Side-chain substitutions in a nanobody designed against a Streptomyces thermostable hemolysin

The target was thermostable hemolysin from Streptomyces, or possibly one domain of it: MEIAIVQSGTPEYQEARTFAQHAYRKAYGATTAPSPDRFVTVREAPGGPIAACAGLTGPGSRGFFSENYLGAPVERVLASVVEAAPERDEVVEVGPLAGSGGAGGELIRLLPIIAWCQGKRFILATVTDKVERSMAGAGVPFLPLRQATTHWMDEVTRADWGTYYDRSPTTGVVPLDSIGRLINSLTGRYNFVELAVRTLVGTAQEVSGAHA

The starting binder was a nanobody, numbered sequentially here like the target: EVQLVESGGGLVQPGGSLRLSCAASGFTFSDYGMSWVRQAPGKGLEWIGRIRTDGSTKYNPSLKSLVTISRDNSKNTLYLQMNSLRAEDTATYYCARLLTRRDLRNLPGGTPLYWGQGTTVTVSS

Structure prediction before any mutation:
């Protein structure tokens, strides 16, 4: 099983984007064009086809997509419900989330760890009932904040989502305060030598001594 | 059973002031941070501010000059003082008990959010 973080502007990014678009078209009849900052991909074998993927988006000038359902910045919504609200750069948005079977389940377990390694305190996500149940089954905590409704969407945008909203999506957060429990639940399932993701970025800058 | 009951809402003229109260019961009030939020008609929820157990406050920057949050632990009561009220301050106001870091660590699929029923403030001339 191979897990990778893939950057915008690479062939691997476009492969993940196409996988997510296909999955959403198949499941919902959706014609959305996701553009997250990065994808996390899962392949069952090195060099094989993508079996699951998820988009990761940091804060930006446009805001997080899921903030449209909240009606307010996520850090202000969280300030109303948690004692120590995050700064905006401590939040990462997950979406789209696509995959099936075991690979989808593994991705759900790994996303909190990846986000925590990147200094995040919360994952912002809008999830269907099915994904929420999968998160619960995987021991990934989810704090629901608001039902995701479409009243803010124009007709063209709503049509792009097909039947997605028939799945009762909920916008909420995964608090990473429980990361120790999540890491313990993964003991013996994964080898986390992929903490080198941050090292790979640093290696790109420090590669001045390395030769191809 | 955790209960939060807001009161003190009503009709007030523009430029007026109003003090809202939130009566807390069913938990040790002094152990928890508290927040105020509001919802104007047809709008999303807007965070006003929060007060920690040590009395320290933080406010929504857009409201900071208009509001003051305080608490009286001997009366199990949270307060919101609002000044120089404007028509856009017309909303339902809610108090909420904040989730602690321990609550977040022990969140096995939905620690309840504890919000009051709200009290309505109408600013109209």

All structures and binding outcomes described below were computational predictions, and none came from an experiment.

The first candidate carried Arg50Glu in CDR2 of the starting design, the initial template. Arg50 made only glancing contact with target Glu83. The expectation from modelling was that the substitution would greatly weaken binding. No reliable complex was obtained, possibly because reversing the charge set two carboxylates close enough to repel each other.

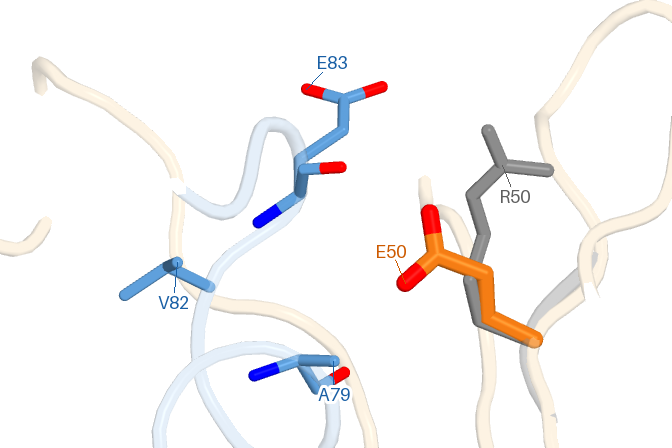
Arg50Glu laid onto the template's pose, with the old side chain in gray, the new one in orange and target Ala79, Val82 and Glu83 in blue. In every panel, a dashed line is a polar contact in that particular model; the discussion ignores those that don't recur across predictions.

Leu104Ile altered a CDR3 leucine that rested against target Val82, Pro175 and Asp177. In silico, it lowered affinity sharply, and the binder could not be placed with confidence. Isoleucine matches leucine in size but branches nearer the backbone, which suggested that this site depended on shape as well as hydrophobicity.

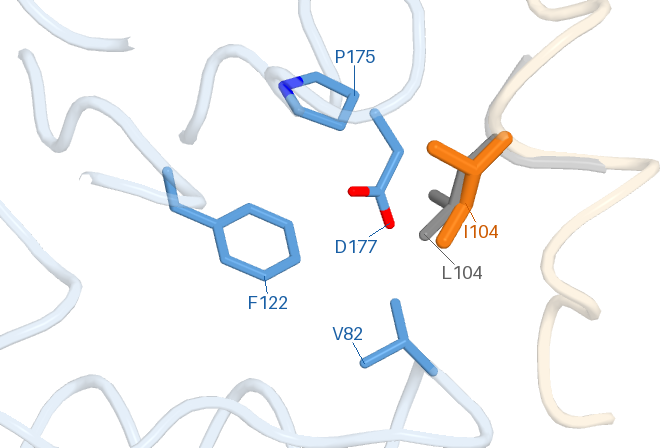
Leu104Ile beside target Val82, Phe122, Pro175 and Asp177.

Leu99Phe changed a CDR3 residue whose backbone hydrogen-bonded to the backbones of target Val81 and Glu83, and which also contacted Val82 and Leu143. The candidate gave a predicted gain in affinity and became the template. Phe99 kept the hydrogen bonds and the Leu143 contact, though not the packing with Val82, while binder Leu45 in the framework met target Val77. The larger ring may have covered this hydrophobic surface more fully.

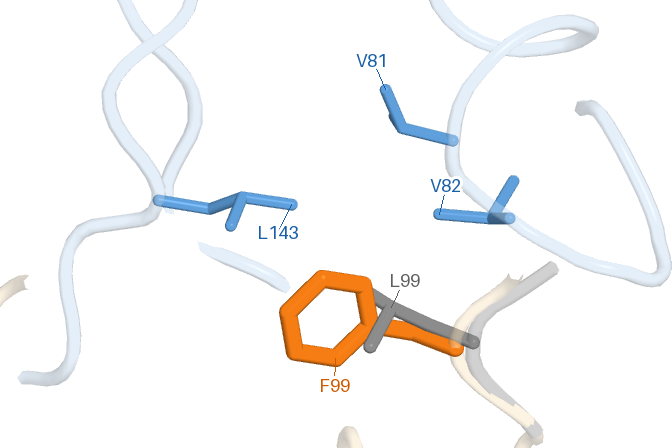
Leu99Phe with target Val81, Val82 and Leu143.

Arg105Gly removed a CDR3 side chain that lay against target Asp177. The modelled interface was likely to be far worse than the template's, and no convincing binding mode emerged. Glycine offered neither packing surface nor a positive charge beside the aspartate, and its flexibility may also have loosened the loop.

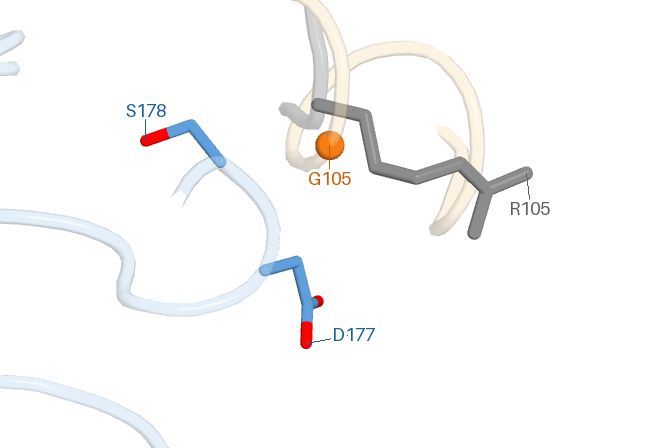
Arg105Gly near target Asp177 and Ser178.

Arg97Val lay at the base of CDR3, where the arginine only grazed target Val81. This candidate showed much poorer predicted binding and yielded no dependable complex. So marginal a contact did not explain the loss, although a short, branched side chain may have supported the loop less well than a long, flexible one.

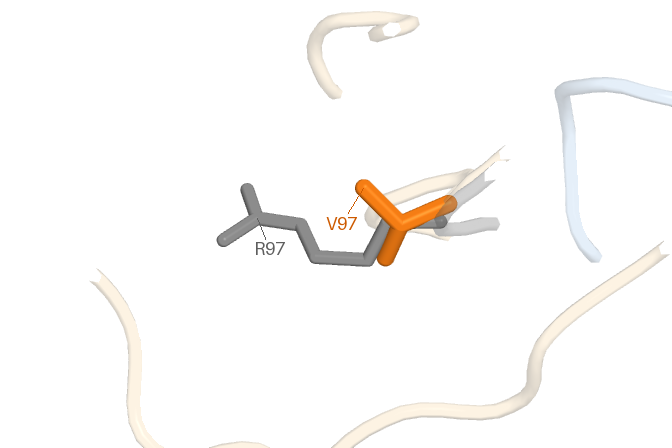
Arg97Val laid onto the template's pose, with no target residue near enough to draw.

Leu107Gln placed an amide in CDR3 where leucine had contacted target Pro141, Leu143 and Pro175. Binding was expected to weaken substantially, and the binder's position became uncertain. These target residues formed a nonpolar patch, which probably could not compensate glutamine for giving up its hydrogen bonds to water.

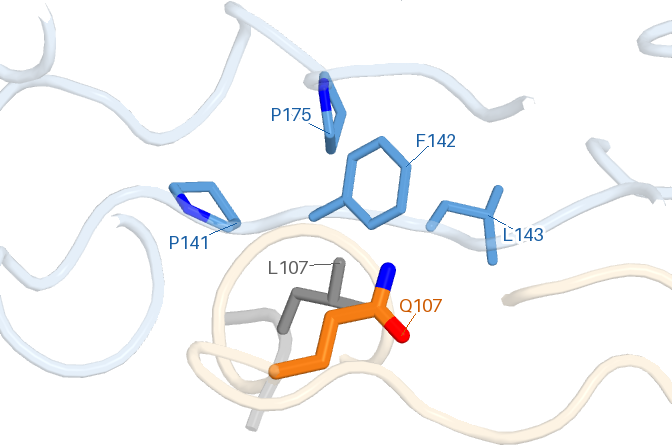
Leu107Gln among target Pro141, Phe142, Leu143 and Pro175.

Arg105Thr exchanged the arginine beside target Asp177 for a small polar residue. In silico, affinity fell. Thr105 hydrogen-bonded to the Asp177 backbone, and the backbone of binder Asn106 bonded to target Arg181. However, binder Leu45 and Leu107 lost contact with target Val77 and Leu143, respectively. The new hydrogen bonds apparently did not make up for the lost packing and positive charge.

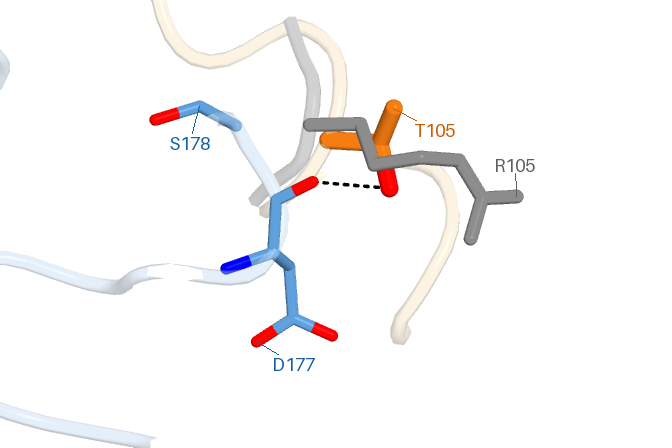
Arg105Thr next to target Asp177 and Ser178.

Arg97Met put an uncharged, unbranched residue in place of the arginine that skimmed target Val81. The result was a large predicted gain in affinity, and the template became Arg97Met+Leu99Phe. Met97 only brushed target Ser80 and Val81, so direct contacts did not account for the gain. Methionine may have preserved the reach that valine lacked while removing a poorly accommodated charge from the base of the loop.

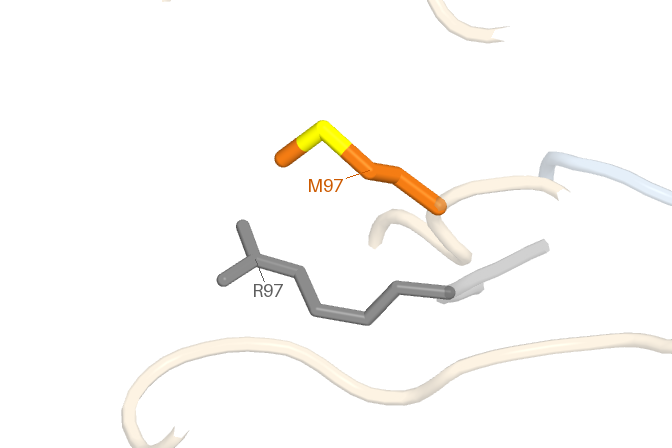
Arg97Met, with no target residue within drawing range.

Arg101Tyr replaced a CDR3 arginine that formed a salt bridge with target Asp177, touched target Ala84 and sat near the like charge of target Arg121. Relative to the template, the computed interface was likely much poorer, and no trustworthy arrangement was found. The salt bridge was presumably worth more than any relief from repulsion, although the rigid ring may also have fitted badly.

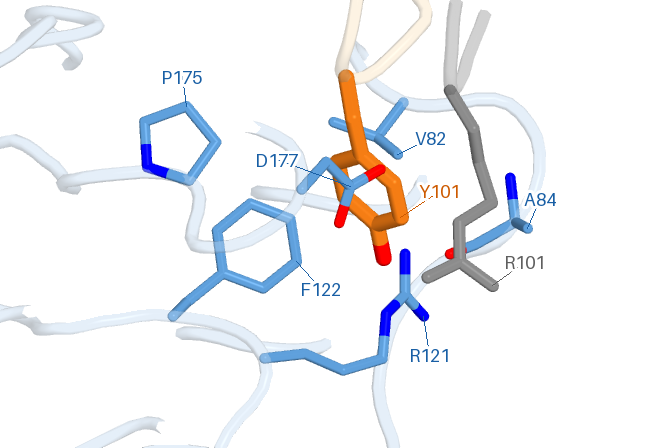
Arg101Tyr laid onto the template's pose, with target Val82, Ala84, Arg121, Phe122, Pro175 and Asp177.

Ser35Asp changed a CDR1 serine that hydrogen-bonded to the backbone of target Ser80. The candidate showed far weaker modelled binding, without a well-defined complex. A serine hydroxyl can donate a hydrogen bond, whereas an ionized aspartate cannot, so the substitution may have broken this link while crowding a charge against the target backbone.

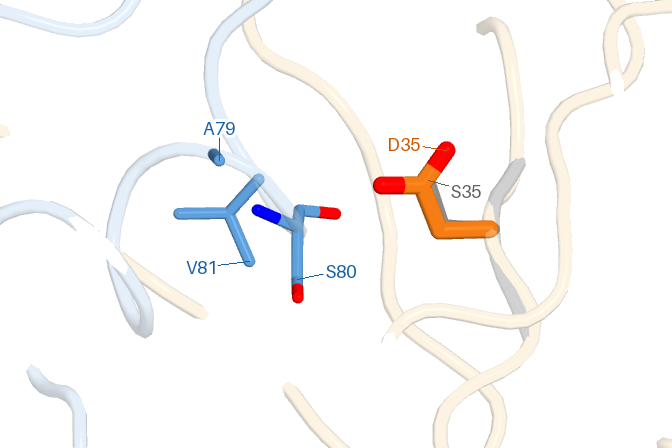
Ser35Asp laid onto the template's pose, near target Ala79, Ser80 and Val81.

Phe99Tyr added a hydroxyl to the residue that contacted target Leu143 and paired with the backbones of target Val81 and Glu83. The expectation was that binding would weaken. Tyr99 retained all these interactions, so the contacts offered no explanation. One possibility was a cost for holding the hydroxyl in nonpolar surroundings.

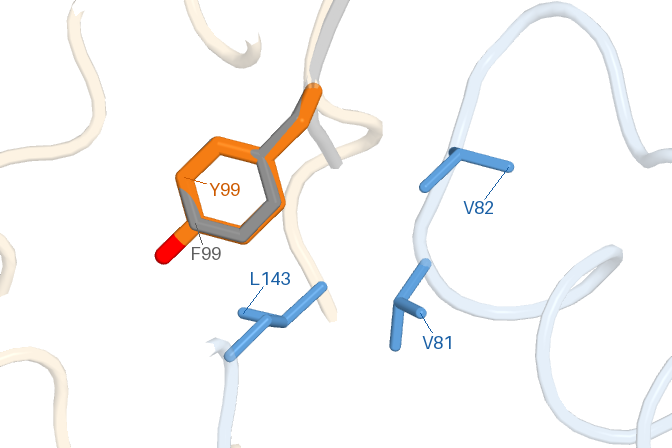
Phe99Tyr against target Val81, Val82 and Leu143.

Leu104Phe enlarged the leucine that, in this template, sat among target Val82, Phe122, Pro175 and Asp177. In silico, affinity dropped steeply. The ring kept the hydrophobic partners, but both it and binder Arg105 lost their packing with Asp177, and binder Arg101 no longer lay near target Arg121. The added bulk seemed to displace this stretch of CDR3, consistent with the close fit inferred from isoleucine.

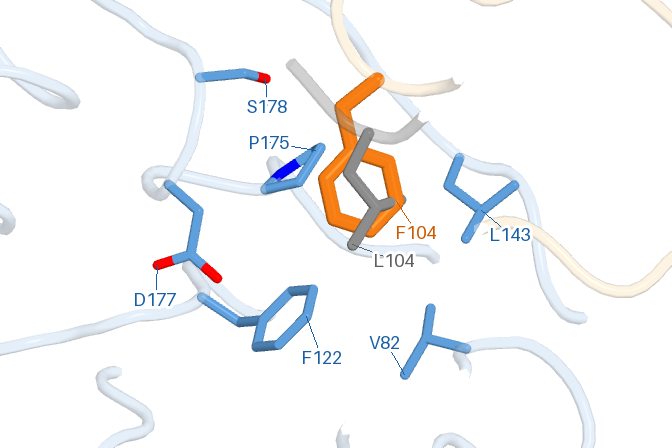
Leu104Phe with target Val82, Phe122, Leu143, Pro175, Asp177 and Ser178.

Arg105Val shortened the residue that lay against target Asp177 and, in this template, bonded through its backbone to target Arg181. It brought a predicted loss of affinity. Val105 still touched Asp177, but the hydrogen bond was absent. Together with the glycine and threonine results, this suggested that a small side chain could partly stand in for arginine, whose length and charge better suited the acidic neighbour.

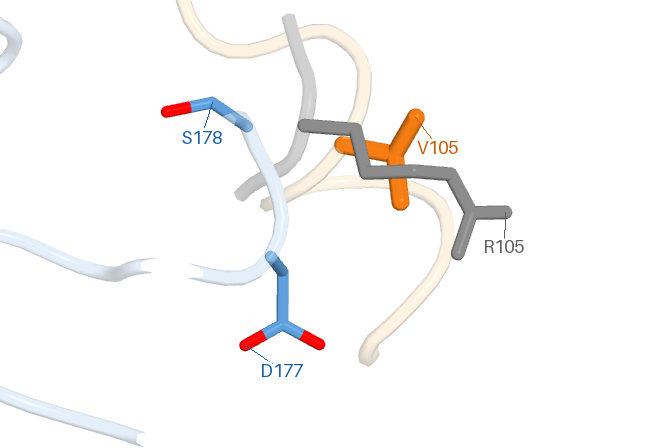
Arg105Val beside target Asp177 and Ser178.

Met97Glu introduced a negative charge where methionine lightly touched target Ser80 and Val81. The predicted interface was likely far inferior to the template's, and the binder found no clear placement. Because glutamate is similar in length to methionine, charge was the more plausible cause, in keeping with a preference for a long, neutral side chain.

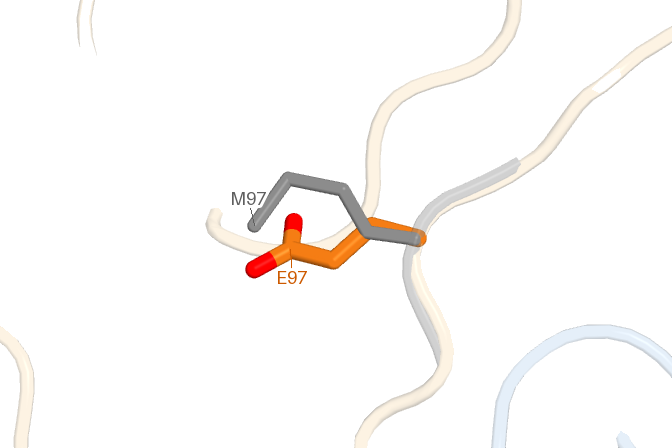
Met97Glu laid onto the template's pose, with no target residue close enough to show.

Gly109Pro altered a CDR3 glycine that made only faint contact with target Ala136 and Val140. This candidate showed better predicted binding, and the substitution joined the template. Pro109 settled against Ala136, and binder Trp47 gained contact with target Ala79. Target Arg181 now hydrogen-bonded to binder Asn106 in place of the binder's Leu107 backbone. Proline probably supplied nonpolar surface against the target helix while stiffening the loop.

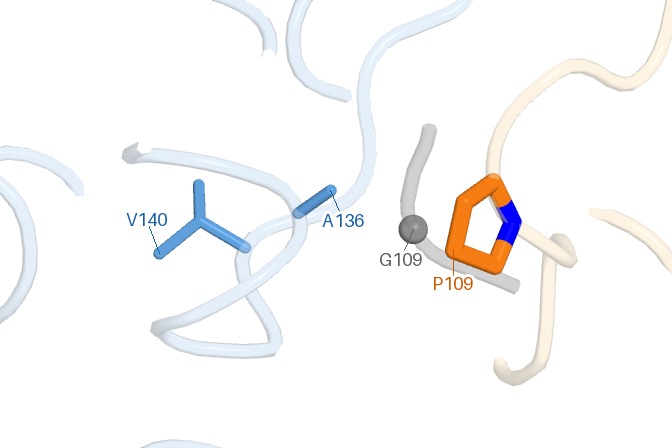
Gly109Pro near target Ala136 and Val140.

Phe99Lys replaced the aromatic residue that contacted target Val82 and Leu143 and shared backbone hydrogen bonds with Val81 and Glu83. Binding was expected to be much weaker, and no credible complex resulted. Lysine could in principle form the same backbone bonds, so the likelier cause was the exchange of a ring for a charge on a hydrophobic surface.

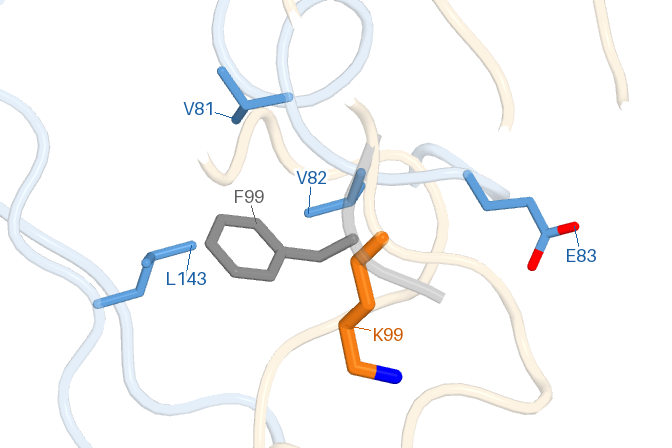
Phe99Lys laid onto the template's pose, with target Val81, Val82, Glu83 and Leu143.

Leu98Gln changed a CDR3 leucine that ran along target Ser80, Val81, Val82 and Glu83. In silico, affinity was greatly reduced. Gln98 hydrogen-bonded to the target Ala79 backbone but kept its packing only with Val81 and Val82. Binder Arg52 gained a salt bridge to target Glu83, and binder Leu107 and Pro109 reached target Pro175 and Gly139, respectively. Meanwhile, binder Trp47, Asn106 and Leu113 lost their respective interactions with target Ala79, Arg181 and Val81. The new contacts apparently could not replace the nonpolar packing around Val81.

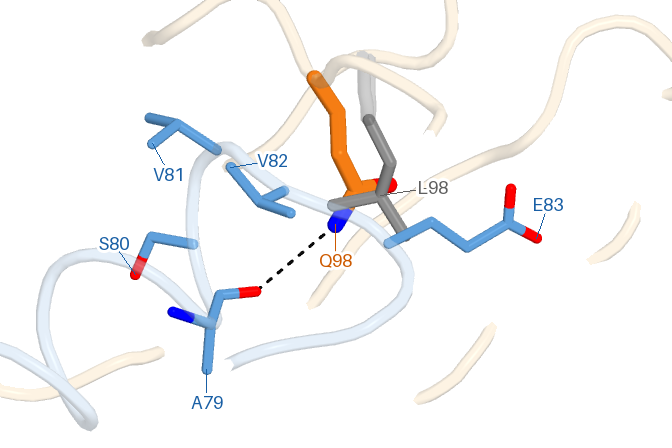
Leu98Gln alongside target Ala79, Ser80, Val81, Val82 and Glu83.

The best design, Arg97Met+Leu99Phe+Gly109Pro, had a confidently modelled interface and was predicted to bind far better than the starting nanobody: EVQLVESGGGLVQPGGSLRLSCAASGFTFSDYGMSWVRQAPGKGLEWIGRIRTDGSTKYNPSLKSLVTISRDNSKNTLYLQMNSLRAEDTATYYCAMLFTRRDLRNLPPGTPLYWGQGTTVTVSS

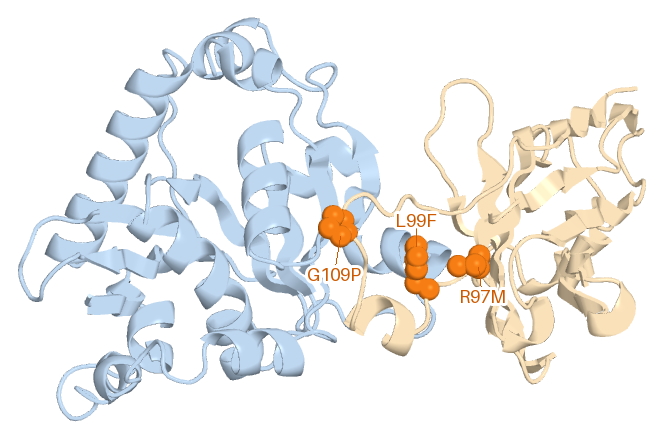
The final complex, with the target in pale blue, the binder in pale orange and the Arg97Met+Leu99Phe+Gly109Pro side chains as orange spheres.

Overall, the predictions favored a binder whose CDR3 paired with the target backbone at Val81 and Glu83 and covered the nonpolar surface around Val82, Leu143 and Pro175. Among the residues tried, this meant leucine at binder positions 98, 104 and 107, phenylalanine at 99 and proline at 109, with methionine at 97 despite its slight direct contact. The preferred polar residues were binder Ser35, bonded to the target Ser80 backbone, and binder Arg101 and Arg105, beside target Asp177.

The predictions disfavored acidic residues at binder positions 35, 50 and 97, polar groups at 98, 99 and 107, branching near the backbone at 97 and 104, extra bulk at 104, and removal of either arginine beside target Asp177. Additional hydrogen bonds did not improve predicted binding when they came at the expense of well-fitted hydrophobic packing.